Side-chain changes in a nanobody directed at TusA

This site on TusA, a sulfur carrier protein from Gammaproteobacteria, poses a problem of mixed chemistry. Its largely helical surface sets methionines and aromatic rings among acidic and basic side chains, and a binder must offset the cost of displacing water from whichever groups it covers. All structures and binding outcomes described here are computed predictions, not assay results.

The target sequence is: MLIEADAELDARGLFCPEPVMMLHTKVRELAAGEVLKVSATDPSTQRDIPKFCTFLEHQLLDSSEEDGTYTYFIRKKL

The starting nanobody (VHH) sequence is: EVQLLESGGGEVQPGGSLRLSCAASGFTLGIYFMSWYRQAPGKQREWVSIIDDDGFILYAESVKGRFTISRDNAKNTLYLQMSSLRAEDTAVYYCARYDGYRDSRGRLIIRAYWGQGTLVTVKP

In silico complex, binder last:
């Protein structure tokens, strides 16, 4: 819980494929190395967001779940 | 004028294969998020697969391993190769283009433009 984010994306209430589409678009707005906090409620993001990070070579810094909300911290590749 | 024209639907036996096509005109398909959806009789429209402009691909769990999304940018056409078809795959299949834009409040909005659909019937 010591990760500071440079930006946030709220994808709660959305279902596949929308959270990943929003994530892709939002990351393009970031500078290299910046950190994005993503909130989602679709369980499919637990598989899809790590796949996204691997495919585009971003770094998944943290992944957590509390009360049906999934939180991800992603660093845009350098 | 933006158009999406699906084709390739038909009747097939269980275990069979079909390839659906979605010909795009009025825009360049390869720079958009493109997807397939389906709607069975009496059911809500269900997402099937997406390919984004970087080539990242996702599938709905119900079709993973049996369906393959692809595109041919030279032909401006999106494809769905379906194999190991089952009765529950019977539906009208739709091609969709997604646009992302920001509204006046800066919120990211995603809007879909739909084709006419093509019917796939898997016989019992």
């Amino acid at each position: 819980m010591l990760i500071e984010a440079d930006a946030e994306l709220d994808a709660r209430g959305l279902f596949c494929p929308e959270p990943v589409m929003m994530l892709h678009t939002k990351v393009r707005e970031l500078a290299a190395g910046e950190v994005l906090k993503v909130s989602a409620t679709d369980p499919s993001t637990q598989r899809d967001i790590p796949k996204f990070c691997t495919f585009l070579e971003h770094q998944l810094l943290d992944s957590s779940e509390e009360d049906g909300t999934y939180t991800y911290f992603i660093r845009k590749k350098l | 004028e933006v158009q999406l024209l699906e084709s390739g639907g038909g009747e097939v036996q269980p275990g069979g294969s079909l390839r659906l096509s979605c010909a795009a005109s009025g825009f360049t398909l390869g720079i958009y998020f493109m997807s397939w959806y389906r709607q069975a009789p009496g059911k809500q429209r269900e997402w099937v697969s997406i390919i984004d402009d970087d080539g990242f691909i996702l599938y709905a769990e119900s079709v993973k391993g049996r369906f393959t999304i692809s595109r041919d940018n030279a032909k401006n056409t999106l494809y769905l190769q379906m194999s190991s078809l089952r009765a529950e795959d019977t539906a009208v299949y739709y091609c969709a283009r997604y646009d992302g834009y920001r509204d006046s409040r800066g919120r990211l909005i995603i809007r879909a433009y739909w084709g006419q659909g093509t019917l796939v019937t898997v016989k019992p």

Residues are numbered sequentially along each chain, not by an antibody convention. Each step makes one change to the template, the best design so far, and is compared with it. A change is carried forward only where stated.

In step 1, the Y98F mutation in CDR3 is predicted to spare affinity for the target. Either ring rests against target M21, which suggests that the tyrosine hydroxyl adds little.

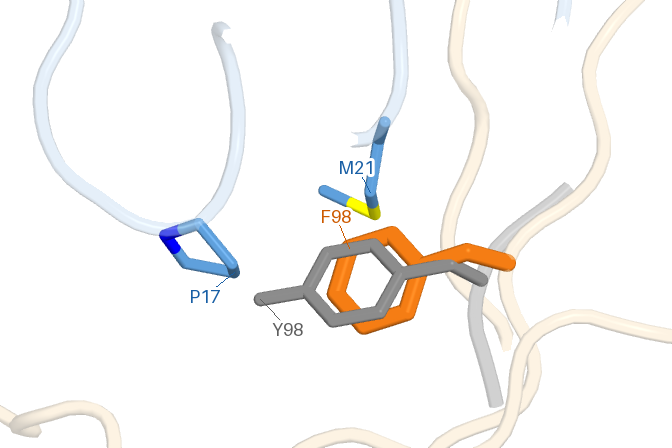
Y98F beside target P17 and M21, with the old side chain in gray, the new one in orange and target residues in blue. In every panel, a dashed line is a polar contact in that particular model; the text counts only contacts that most of the models share.

For the D53T variant of step 2, in CDR2, modelled binding persists unchanged. A hydrogen bond to target R28 replaces the aspartate's salt bridge, and binder D54 also loses its ion pair with R28. These charge pairs appear to be replaceable.

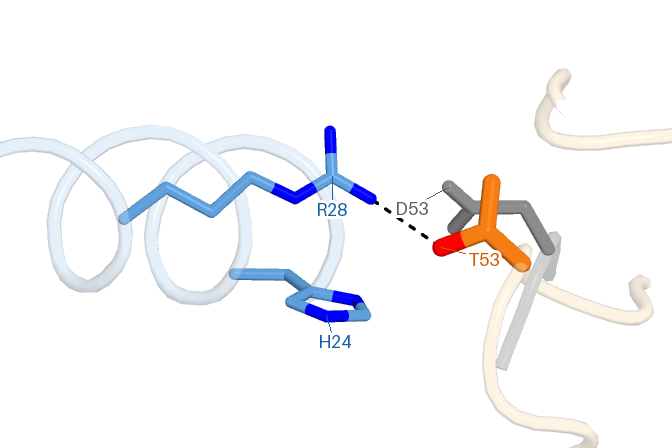
D53T with target H24 and R28.

Predicted binding under F33W, the CDR1 change of step 3, is preserved. Tryptophan keeps the phenylalanine's contacts with target M21 and H24 and extends to V20, but its greater reach brings no evident benefit.

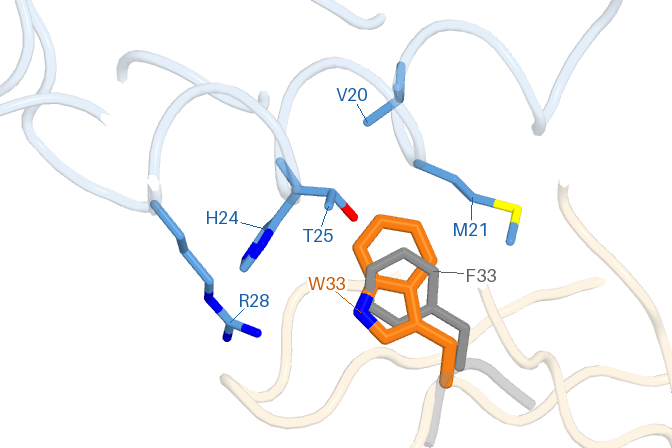
F33W among target V20, M21, H24, T25 and R28.

In step 4, the G55L mutation in CDR2 is expected to leave affinity much as it is. Like glycine, leucine only grazes target F55, so the added hydrocarbon finds little to cover.

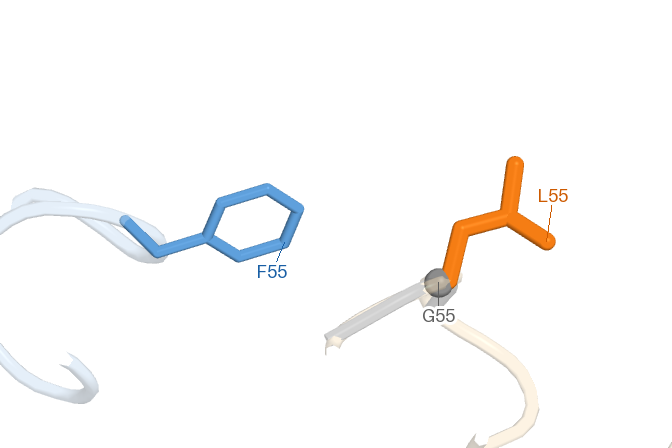
G55L near target F55.

For the G100V variant of step 5, in CDR3, predicted binding improves. Glycine has no lasting contact with the target, whereas valine lies against target T25. Nearby, binder L108 leaves T25 and binder I110 reaches target E18. Valine may help by covering the threonine's methyl group and by restricting a flexible loop. G100V enters the template.

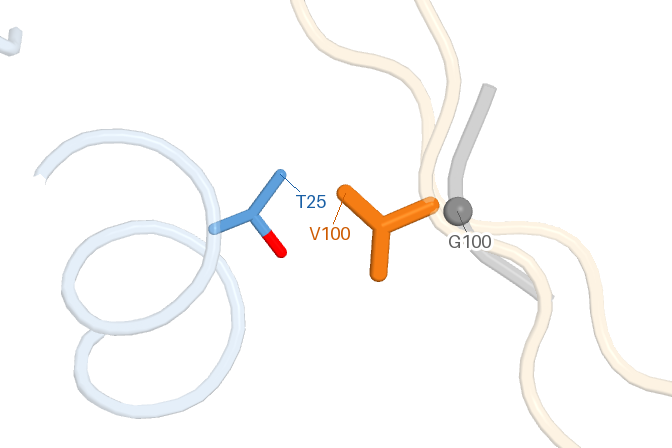
G100V with target T25.

Computed binding under F56N, the CDR2 change of step 6, is severely impaired. The phenylalanine sits against target V20, K51, F52 and F55, but the asparagine variant cannot be placed reliably on the target, so its contacts are unknown. A small polar amide is presumably a poor cover for this largely nonpolar patch.

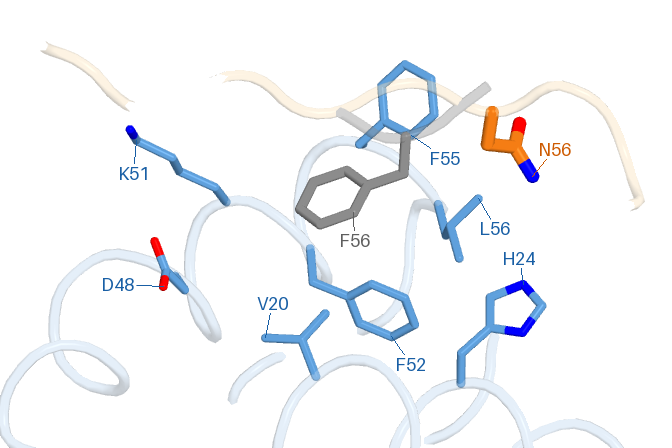
F56N with target V20, K51, F52, F55 and their neighbours.

In step 7, the D52K mutation in CDR2 is predicted to spare affinity. Lysine still leans on target H24 but lacks the aspartate's hydrogen bond to it, and brings a positive charge near target R28. Binder D54 loses its salt bridge to R28 and its packing against target H24 and L56. Tolerance of this charge reversal suggests that the original polar network yields little net gain.

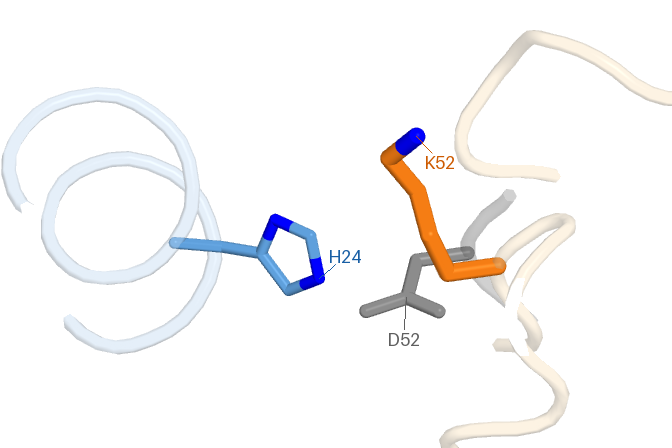
D52K beside target H24.

For the I110P variant of step 8, in CDR3, modelled binding stays about the same. Proline retains the isoleucine's contacts with target E18 and M22 but gives up M21. Binder Y98 gains a hydrogen bond to E18, and binder L108 shifts from target M22 to K26, so gains and losses may cancel.

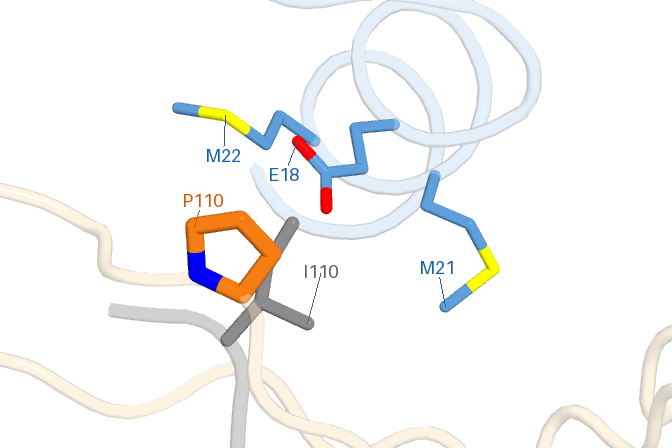
I110P with target E18, M21 and M22.

Predicted binding under G55I, in step 9, is impaired. This CDR2 position only brushes target F55 before and after, but binder D52 and D54 no longer pack against target H24, and D54 loses its salt bridge to target R28. Similar losses are tolerated under D52K, so contacts alone do not explain the result. Because leucine is accepted here in the earlier template, isoleucine's branching next to the backbone may strain the loop.

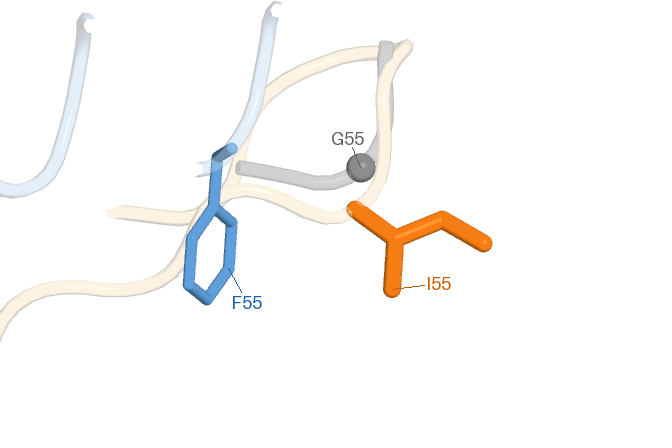
G55I near target F55.

In step 10, the Y98L mutation in CDR3 is predicted to boost affinity. Leucine takes over the tyrosine's contact with target M21, which binder V100 now touches too, while binder D54 ceases to pack against target H24. Since phenylalanine makes no difference in step 1, the gain plausibly comes from a smaller, nonplanar side chain that lets the loop settle around the methionine. Y98L joins G100V in the template.

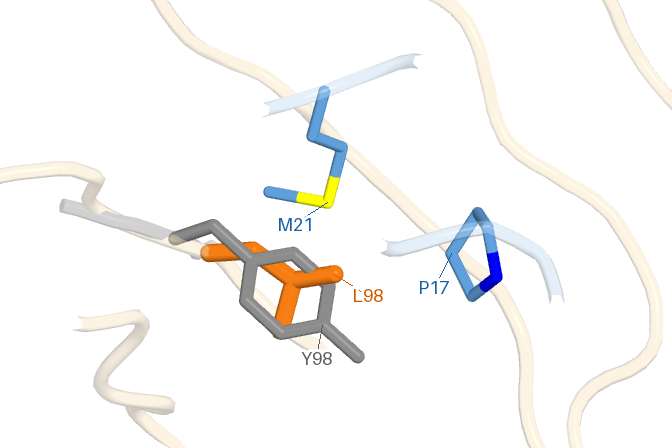
Y98L with target P17 and M21.

For the V100N variant of step 11, in CDR3, computed binding deteriorates. Valine lies against target M21 and T25. Asparagine still touches T25 and forms hydrogen bonds to it and to the M21 backbone, but loses the packing against M21. The new bonds probably fail to repay the lost nonpolar contact and the cost of stripping water from the amide.

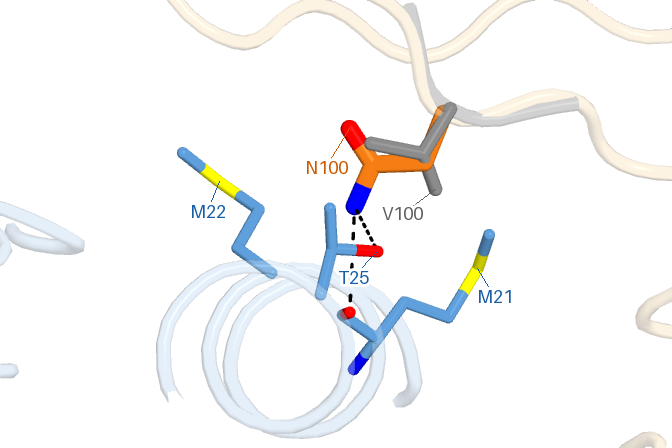
V100N with target M21, M22 and T25.

Modelled binding under I31E, the CDR1 change of step 12, is preserved. Neither side chain engages the target consistently, and the new charge can presumably remain in water.

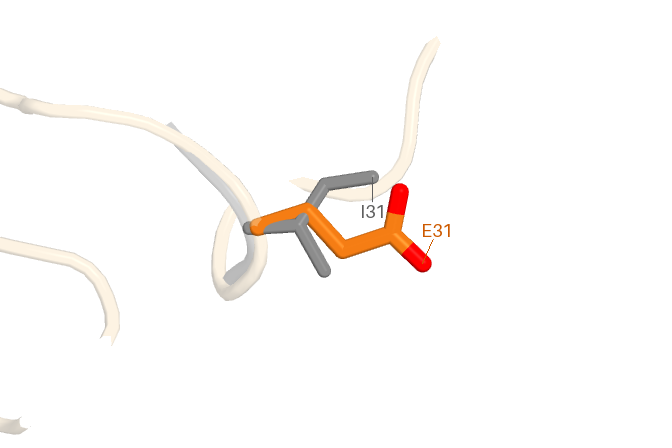
I31E, with no target residue near enough to be drawn.

In step 13, the D52F mutation in CDR2 is predicted to boost affinity greatly. Aspartate touches only target H24, with which it forms a hydrogen bond. Phenylalanine gives up that bond and spreads across target V20, M21 and H24, and binder F56 gains contact with H24 as well. With aspartate and lysine performing alike, the likely advantage is a broad, uncharged ring covering nonpolar surface that neither reaches. D52F is added to the template.

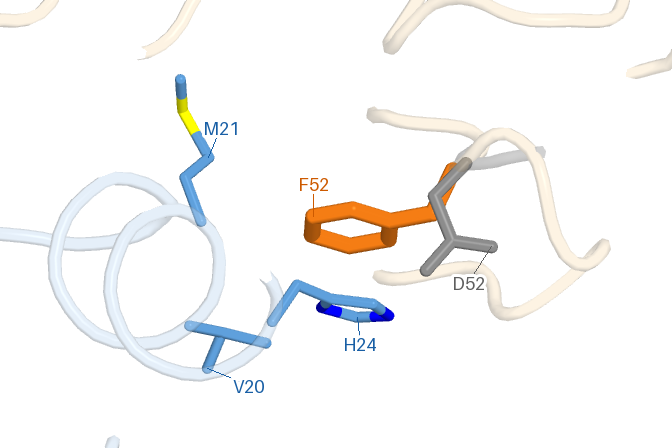
D52F with target V20, M21 and H24.

For the F56L variant of step 14, in CDR2, predicted binding persists unchanged. Leucine holds on to target K51, F52 and F55 but loses V20 and H24. The backbone of binder I57 gains a hydrogen bond to K51, and binder K64 is no longer close to that like-charged residue. These adjustments may offset the smaller side chain, and an aromatic ring seems unnecessary in this template.

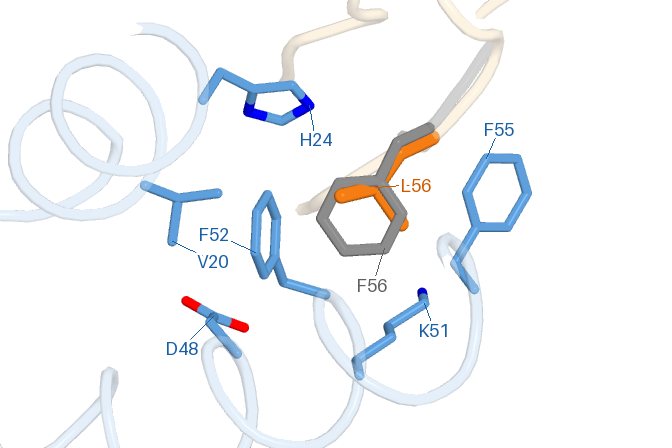
F56L with target V20, H24, D48, K51, F52 and F55.

Computed binding under F56M, in step 15, is preserved. Methionine keeps the ring's contacts with target V20, K51, F52 and F55, losing only H24. Binder I57 and K64 respond as they do to leucine, and binder L58 now touches target K51. Set against asparagine, tried in an earlier template, these results suggest that nonpolar bulk matters more here than exact shape.

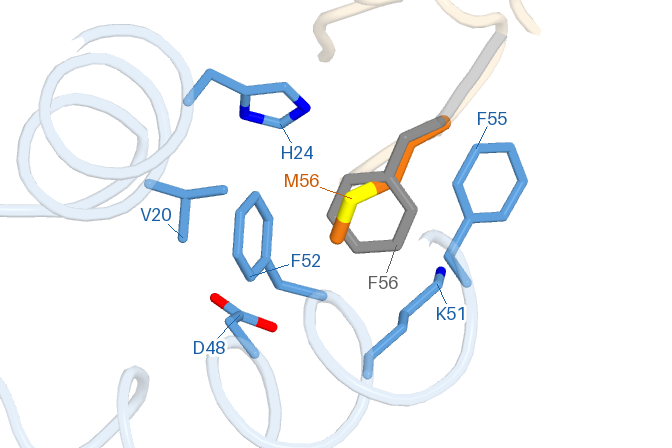
F56M with target V20, H24, D48, K51, F52 and F55.

In step 16, the D54S mutation in CDR2 is expected to spare affinity. Serine maintains the hydrogen bond to target H24 without the aspartate's salt bridge to target R28 or its contact with target F55. Again, an individual ion pair with R28 appears dispensable.

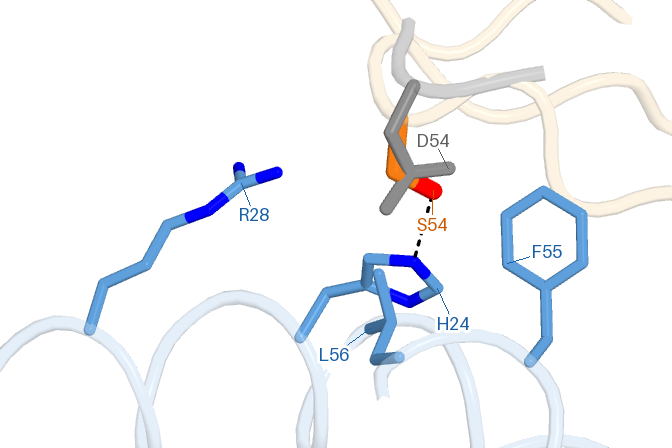
D54S with target H24, R28, F55 and L56.

For the F33W variant of step 17, which repeats the CDR1 change in the current template, modelled binding stays level. Both rings meet target M21 and H24. Binder L58 gains contact with target P17, and binder R102 forms a hydrogen bond to target T25 and touches K26. However, binder I50 parts from P17 and M21, and binder L98 from M21, so the larger ring seems merely to redistribute contacts.

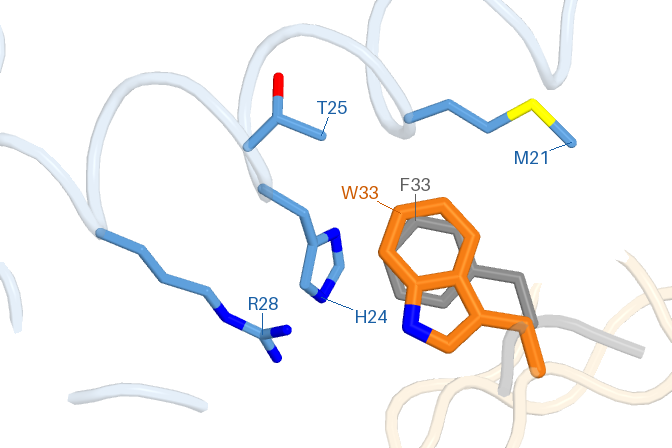
F33W among target M21, H24, T25 and R28.

The best design overall is the template from step 13, which carries D52F, Y98L and G100V. It is predicted to bind far better than the starting nanobody, and its interface is modelled with confidence.

Its sequence is: EVQLLESGGGEVQPGGSLRLSCAASGFTLGIYFMSWYRQAPGKQREWVSIIFDDGFILYAESVKGRFTISRDNAKNTLYLQMSSLRAEDTAVYYCARLDVYRDSRGRLIIRAYWGQGTLVTVKP

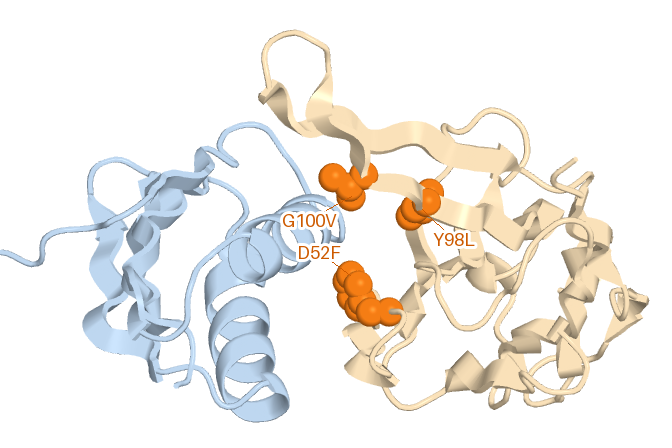
The whole final complex, with the target in pale blue, the binder in pale orange and the side chains from D52F, Y98L and G100V as orange spheres.

The predictions favor a binder that covers target V20, M21, H24 and T25 with well-fitted nonpolar side chains. Among the residues tried, this means phenylalanine at binder position 52, leucine at 98 and valine at 100. Binder position 56 calls for a sizeable hydrophobic group against target K51, F52 and F55, with phenylalanine, leucine and methionine serving about equally. Binder F33 and I110 extend the contact surface and tolerate the replacements tried, while framework W47, I50 and L58 also touch the target but remain untested.

Individual salt bridges from binder positions 53 and 54 to target R28 seem to matter less, and small polar residues can stand in at either. The predictions argue against isoleucine at binder position 55 and against asparagine at 56 or 100, even where, as at 100, the amide adds hydrogen bonds.